The target is an ankyrin repeat protein B domain protein from Shigella flexneri. Its site is mostly helical, with hydrophobic and acidic side chains bordered by loops.

Target sequence: MPFAPIHPSAMLLIMATGQTQQLITLFKQLPILPEKEIIEIITAQNSVGTPALFLAMMNGHTDNVKIFMQEIQSLVDNHIIHEDNLVKLLQTKSANETPGLYISMLYGFDEIIDIFLNALTTPIALRAFKQKTGDEYFSHENT

Starting design, a 63-residue minibinder: MLEERIREILRNAKSPGEAIVSLVELLRELREEYGEDSEAQRREFADSFRRAANSDESFFRFR

Folding the sequences together gives this model.
């Protein structure tokens, strides 16, 4: 294989092609890395700027999306990465600004939709949304 | 009712990202108002979205 042991392009290939076992193996290698390296891998983008997570969502690779989100939540719960990274991933979008959740809903990938809607309505996601929009109007639209 | 509220969100949003934020807010309001948080509720929400987004009145054409 031409890849270094833990290179961001490995995440891209795994997610785009739906290689679930390789995804599990990759995540087992992440917790011993510095947070910055973990972030580069989980936010890896292809040459046009589209993230690996979006590619799995767009292609309907449900098991990869499920495992990816479960593993990210585990990294946050164990304080290996900051919860801001979960918020960023929940808002994953293509190079053309299309949110992964939107395209999943449009194509009817029901389990992917459920995973993201459930994550976005939890207290952790709410706190993370408020942190992201603290300088924006979002928190003041309740009137 | 739900489908129409979603259609209004899609009509008023300036981008798909804004639409998603508004849709998440709507789902949270529904959960607080009716006290439900179930897979069936989330699936009905997604089905209503798909019907609204696939109508000739949907606002975002992707790709």
């Amino acid at each position: 294989m031409p890849f270094a042991p833990i290179h961001p392009s490995a995440m891209l290939l795994i997610m785009a092609t739906g290689q679930t076992q390789q995804l599990i193996t990759l995540f087992k290698q992440l917790p011993i890395l510095p947070e910055k390296e973990i972030i580069e891998i989980i936010t890896a983008q292809n040459s046009v700027g589209t993230p690996a997570l979006f590619l799995a969502m767009m292609n309907g690779h449900t098991d990869n999306v499920k495992i990816f989100m479960q593993e990210i939540q585990s990294l946050v719960d164990n304080h290996i990465i900051h919860e801001d990274n979960l918020v960023k991933l929940l808002q994953t979008k293509s190079a053309n600004e299309t949110p992964g959740l939107y395209i999943s809903m449009l194509y009817g990938f029901d389990e992917i939709i459920d995973i993201f809607l459930n994550a976005l309505t939890t207290p952790i996601a709410l706190r993370a949304f408020k942190q992201k929009t603290g300088d924006e109007y979002f928190s003041h639209e309740n009137t | 009712m739900l489908e129409e509220r979603i259609r209004e969100i899609l009509r008023n949003a300036k981008s798909p990202g804004e639409a998603i934020v508004s849709l998440v807010e709507l789902l949270r309001e529904l959960r607080e108002e009716y006290g439900e948080d179930s897979e069936a509720q989330r699936r009905e929400f997604a089905d209503s979205f798909r019907r609204a987004a696939n109508s000739d009145e949907s606002f975002f054409r992707f790709r």

The binder's second and third helices and its tail face the site. All structures and binding changes here are computed predictions, not experimental observations. Each trial makes substitutions in the current lead, initially the starting design.

## Trial 1

Q: What do R42L and F49L do in the binder's third helix?

A: They are expected to hurt. In the current lead, R42 forms a salt bridge with target D114, and F49 rests on target Y102, M105 and L106. Leucine offers neither charge nor ring, but the variant has no reliable pose to show which loss matters.

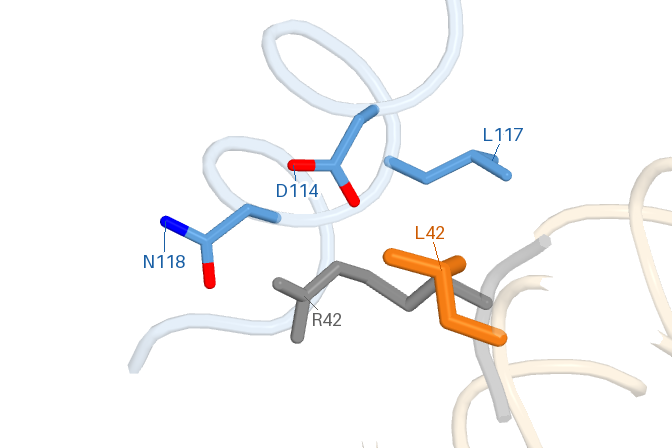
R42L on the earlier pose near target D114, L117 and N118, with the old side chain gray, the new orange and target residues blue. In every panel, a dashed line is a polar contact in that particular model; the text goes by what most predictions agree on, which may be fewer bonds.

## Trial 2

Q: How do E39R, R61P and R63I fare?

A: They are expected to help greatly, and this becomes the current lead. Binder E39 sits near the like-charged target D114, whereas R39 forms a salt bridge with it, plausibly turning repulsion into attraction. In the tail, I63 trades arginine's packing on target Y107 for light contact with target M58, N96, I103 and Y107. Neither residue at binder position 61 makes steady contact.

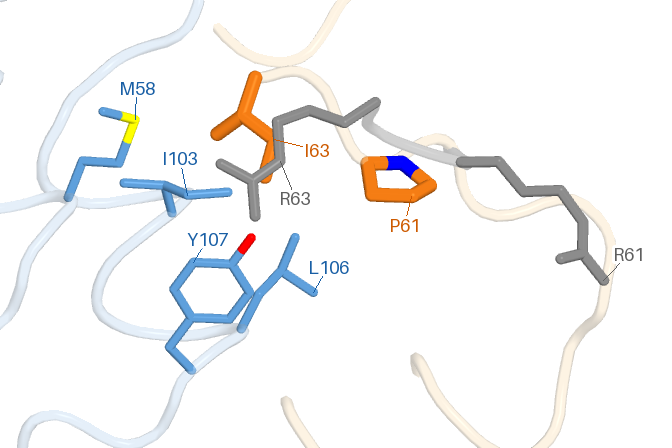
R63I and R61P near target M58, I103, L106 and Y107.

## Trial 3

Q: What about S22N, V24T and R31S in the second helix?

A: The set is expected to hurt badly, and no dependable pose emerges. Binder V24 lies against target L120, where threonine's hydroxyl may fit poorly. Serine probably cannot reproduce binder R31's hydrogen bonds to target T121. Binder S22 has no steady contact to lose.

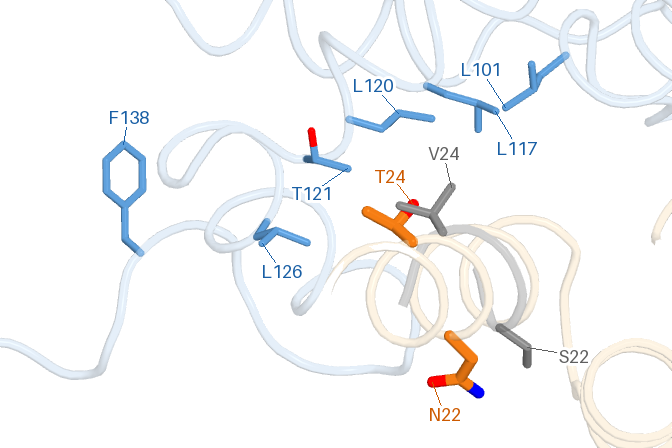
V24T and S22N near target L117, L120 and T121.

## Trial 4

Q: How does the design take L10M, D37L and F60L?

A: They are expected to hurt. Binder position 10 still grazes target Y102, position 37 loses a faint contact with target N118, and position 60 moves from brushing target Y102 to brushing L106. Binder R28 also comes near the like-charged target K130, a possible cost.

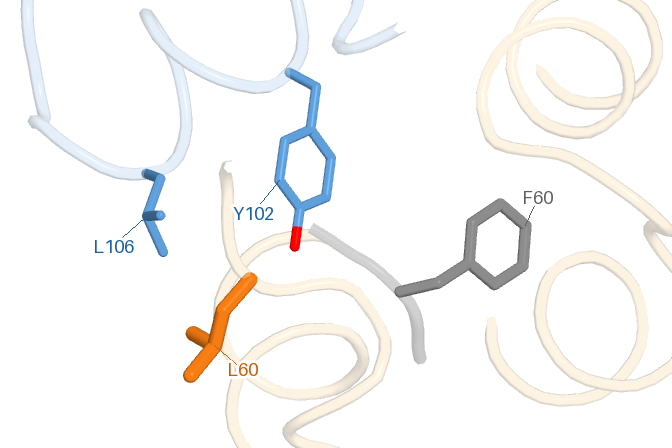
F60L near target Y102 and L106.

## Trial 5

Q: What follows from G17S, R28L and F62K?

A: These are expected to help and are carried into the current lead. Binder K62 lies against target N96 and makes a backbone hydrogen bond to target T98, which F62 only grazes. Binder L28 keeps arginine's contact with target L126, a natural partner for leucine, while S17 lightly touches target E97, P99 and T133. The tail's firmer hold may contribute, though no substitution is isolated.

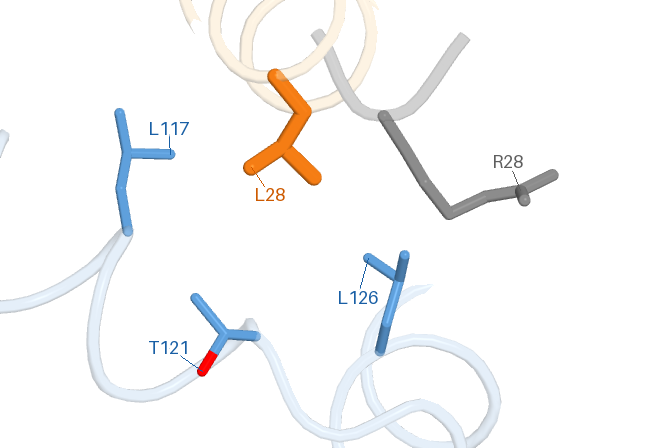
R28L near target L117, T121 and L126.

## Trial 6

Q: What happens with P16K and F49L?

A: The pair is expected to hurt severely. Binder K16 gains hydrogen bonds to target T98 and the backbone of N96, but loses proline's contact with target Y102. Binder L49 keeps target M105 while losing Y102 and L106. The new polar contacts apparently cannot replace that packing.

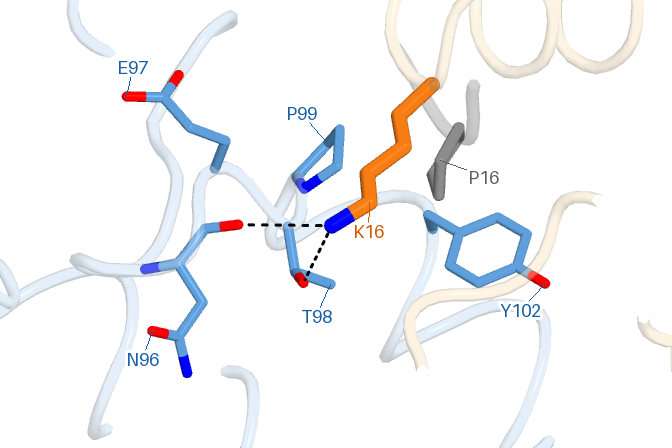
P16K near target N96, T98, P99 and Y102.

## Trial 7

Q: How do R42H, F49Y and F60V compare with the current lead?

A: They are expected to hurt. Binder H42 makes a hydrogen bond to target D114 in place of a salt bridge, and the smaller V60 only skims target L106. Binder Y49 retains phenylalanine's partners, so any cost of its hydroxyl is not evident from the contacts.

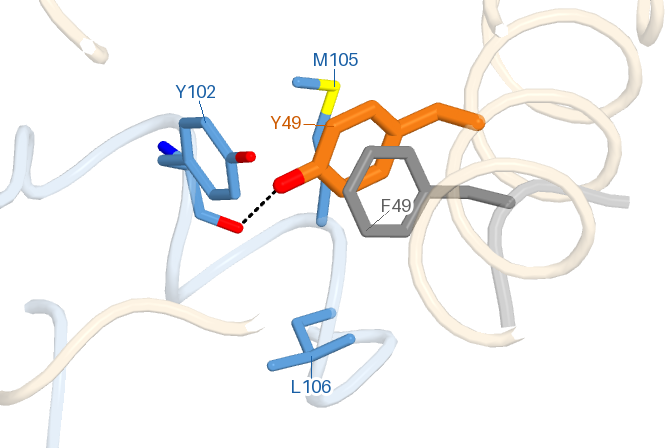
F49Y near target Y102, M105 and L106.

## Trial 8

Q: And R31H with F49L?

A: This combination is expected to hurt greatly and cannot be placed with confidence. Histidine may be too short for binder R31's hydrogen bond to target N118. F49L has now appeared in several losing designs, suggesting that the ring matters, although it always changes alongside something else.

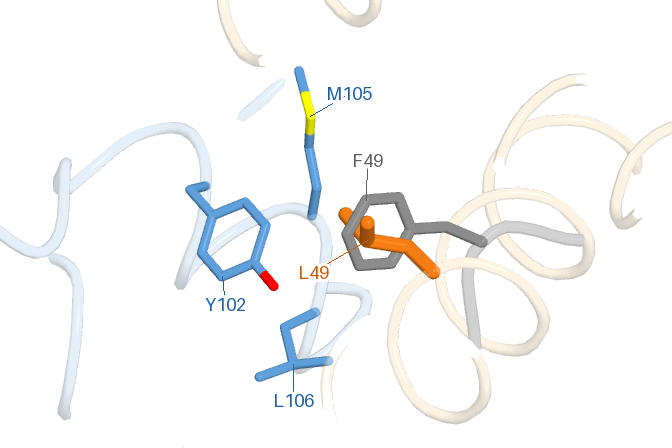
F49L near target Y102, M105 and L106.

## Trial 9

Q: What comes of S17G, P61R and I63R?

A: These reversions are expected to hurt considerably. In the current lead, binder P61 rests on target T98 and Y102, while I63 nestles among target F54, M58 and I103 and makes a backbone hydrogen bond to N96. The arginines lose these contacts, suggesting that the tail needs nonpolar side chains here. Binder position 17 makes only light contact either way.

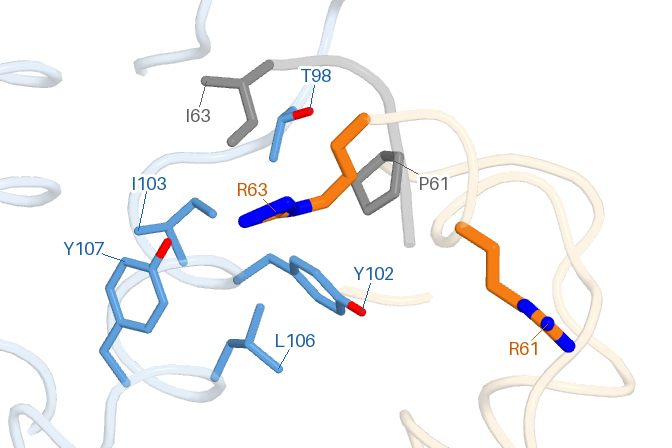
I63R and P61R near target T98, Y102, I103 and Y107.

## Trial 10

Q: What is the effect of R42K and F45V?

A: They are expected to hurt a great deal. Binder K42 keeps the salt bridge to target D114 but no longer packs against it, and V45 scarcely reaches target M105, which F45 covers. Preserving charge apparently does not make up for thinner packing.

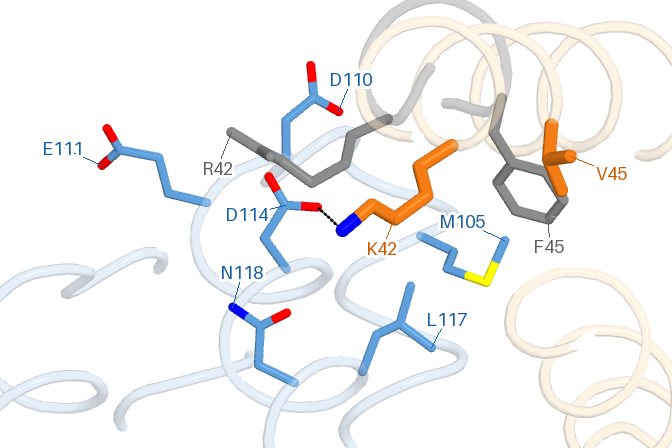
R42K and F45V near target M105 and D114.

## Trial 11

Q: What do S15G, I20Y and L28G change?

A: They are expected to make little difference, so the current lead stays. The pose shifts as binder Y20 hydrogen-bonds to the backbone of target L90, keeping target P99 and L101 but losing Y102 and M105. Binder G28 gives up target L126, and position 15 remains without steady contact. Gains and losses may cancel.

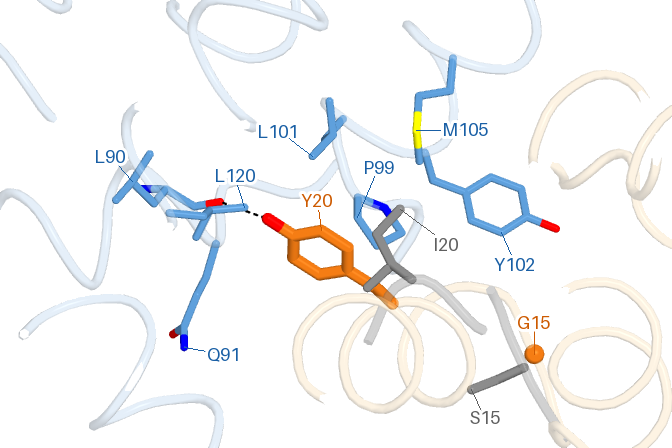
I20Y and S15G near target L90, P99, L101 and Y102.

## Trial 12

Q: How about L10V, S17V and I63Y?

A: Together they are expected to hurt sharply, leaving no trustworthy pose. Valine may fall short of binder L10's contact with target Y102, and tyrosine may crowd the space by target F54, M58 and I103. Binder S17 has only glancing contacts, so its part is unclear.

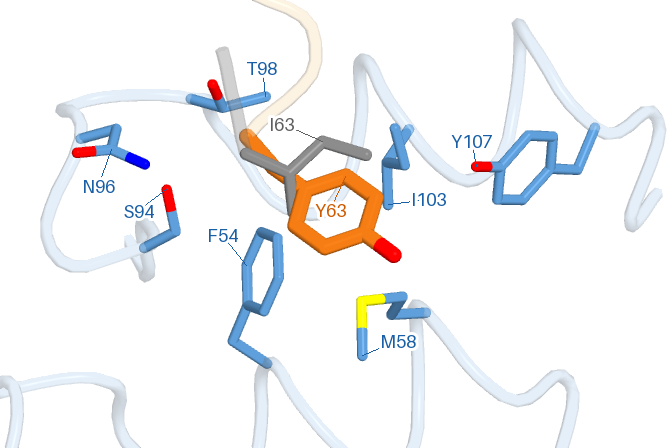
I63Y near target F54, M58 and I103.

## Trial 13

Q: Where do E25Y and R50S leave the design?

A: Predicted binding is essentially unchanged, and neither is kept. Binder Y25 still lies against target K130, without glutamate's salt bridge, while S50 loses arginine's contact with target L106. Neither lost interaction seems essential.

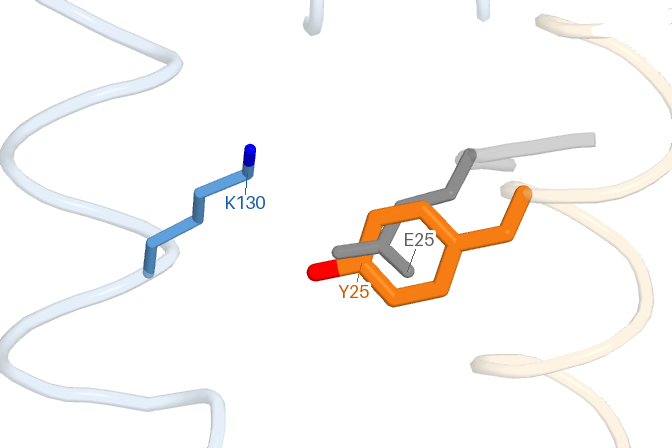
E25Y near target K130.

## Trial 14

Q: What results from L10K, R31W and K62N?

A: They are expected to hurt heavily. Binder K10 loses target Y102, and W31 rests on target L117 and N118 without arginine's hydrogen bond. Binder N62 keeps the backbone bond to target T98 but stops packing on N96. Binder P16, L23 and F59 also lose target Y102, which may explain much of the cost.

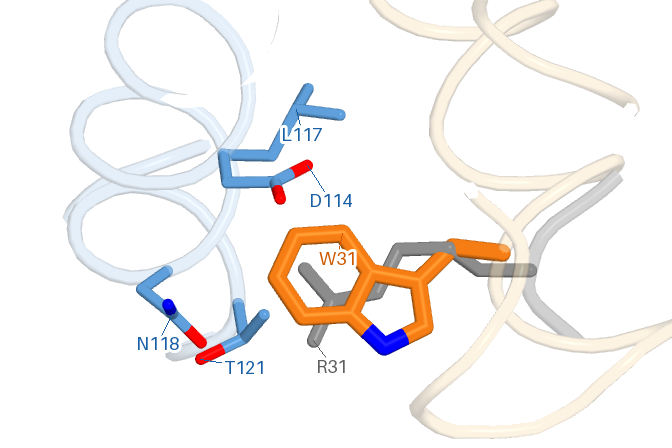
R31W near target L117 and N118.

## Trial 15

Q: How do I20K and L27I perform?

A: The pair is expected to hurt greatly, with no credible pose. Lysine would bring a charge among target P99, L101, Y102 and M105, a likely penalty in such nonpolar surroundings. Isoleucine's different branching might also disturb binder L27's fit against target L117.

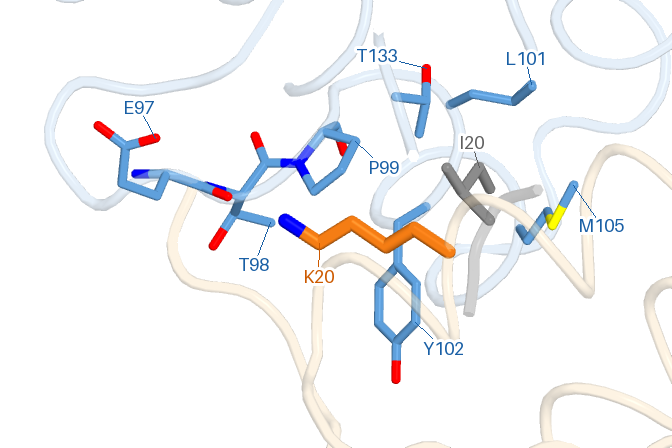
I20K on the earlier pose near target P99, L101, Y102 and M105.

## Trial 16

Q: What about E18L and E25N?

A: These are expected to hurt. Binder position 18 has no steady contact before or after, while N25 loses both packing and the salt bridge with target K130. Since tyrosine is tolerated here in trial 13, reaching that lysine may matter more than pairing with its charge.

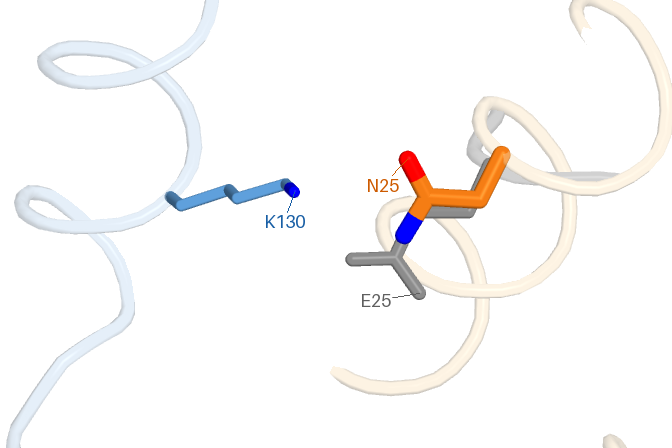
E25N near target K130.

## Trial 17

Q: What do V21I, F49N and A53F bring?

A: They are expected to hurt substantially. Binder F53 takes over target Y102, M105 and L106, while N49 retains only M105. Binder I21 leaves target T133 and brushes F129 and K132. Binder L10, L23 and F59 lose target Y102, so the relocated ring seems an imperfect replacement.

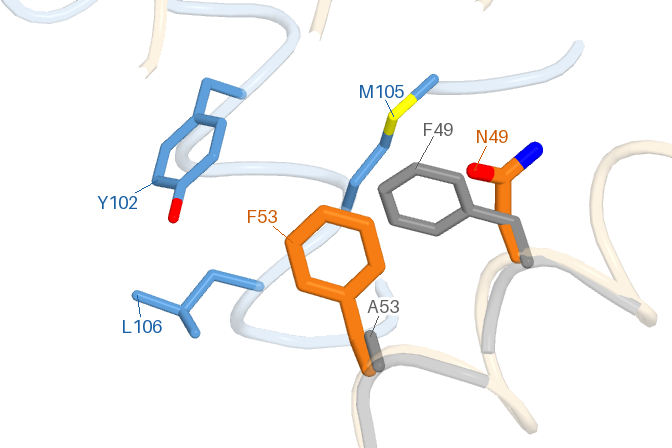
F49N and A53F near target Y102, M105 and L106.

## Trial 18

Q: How do L27M, R50K and K62L turn out?

A: The trio is expected to hurt badly. Binder M27 adds target M105 and I113 to its contact with L117, and K50 keeps target L106. However, binder L62 loses the packing on target N96 and the backbone bond to T98. Neighboring tail residues lose contacts too, suggesting that the tail comes loose.

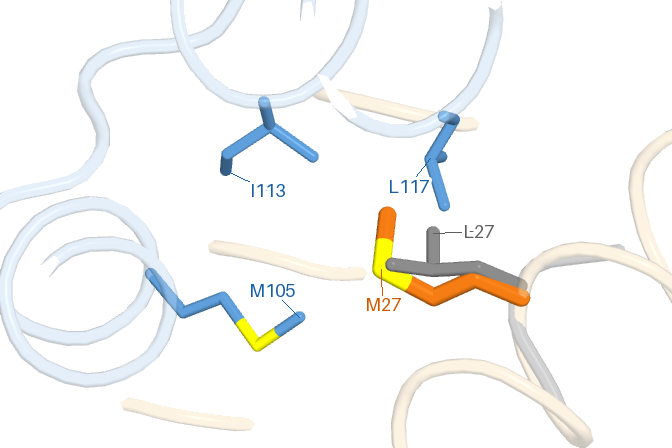
L27M near target M105, I113 and L117.

## Trial 19

Q: What happens with R42L and A53V?

A: They are expected to help greatly, and both are kept. Binder V53 packs against target L106, which alanine only grazes. Binder L42 gives up the salt bridge to target D114 but lies against D110 and D114, while binder R39 gains a salt bridge to target D110. R42L also appears in trial 1, so its value may depend on context, including the arginine now at binder position 39.

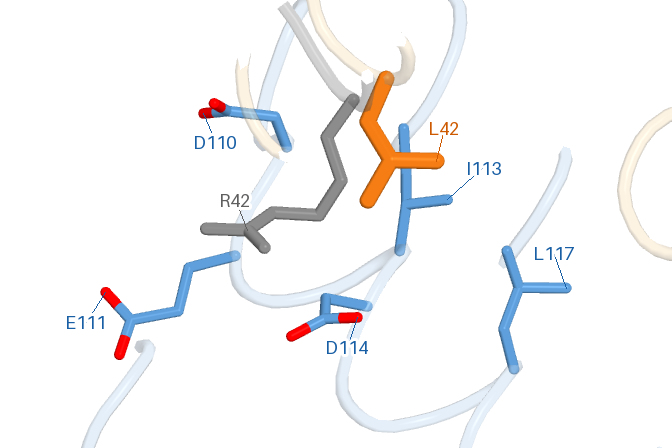
R42L near target D110 and D114.

## What the target wants

The best design comes from trial 19 and is predicted to bind far better than the start, with a confidently modelled interface. It carries G17S, R28L, E39R, R42L, A53V, R61P, F62K and R63I.

Final sequence: MLEERIREILRNAKSPSEAIVSLVELLLELREEYGEDSRAQLREFADSFRRAVNSDESFFPKI

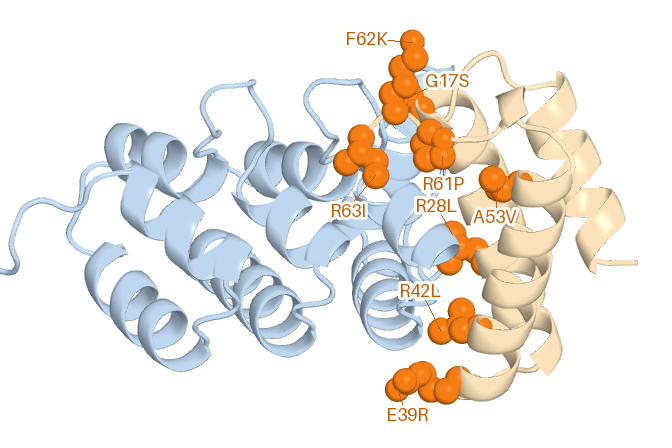
The final complex, with the target pale blue, the binder pale orange and side chains that differ from the start as orange spheres.

The predictions favor nonpolar packing around target Y102, M105 and L106, supplied by binder L10, P16, I20, L23, F45, F49 and V53. Binder V24 extends it to target L120 and F129, and L27 and L28 to target L117. Target D110 and D114 are met by arginines at binder positions 31, 39 and 43, while position 42 can be leucine.

In the tail, the predictions favor compact, nonpolar P61 and I63, the latter against target F54 and I103. Binder F59, K62 and I63 make backbone hydrogen bonds to target Y102, T98 and N96, respectively.

Because substitutions come in groups, single-position advice remains an inference. The predictions argue against charge at binder positions 10, 16, 20, 61 and 63, smaller side chains at 45 and 49, replacing R31, an acid facing target D114, and changes that loosen the tail.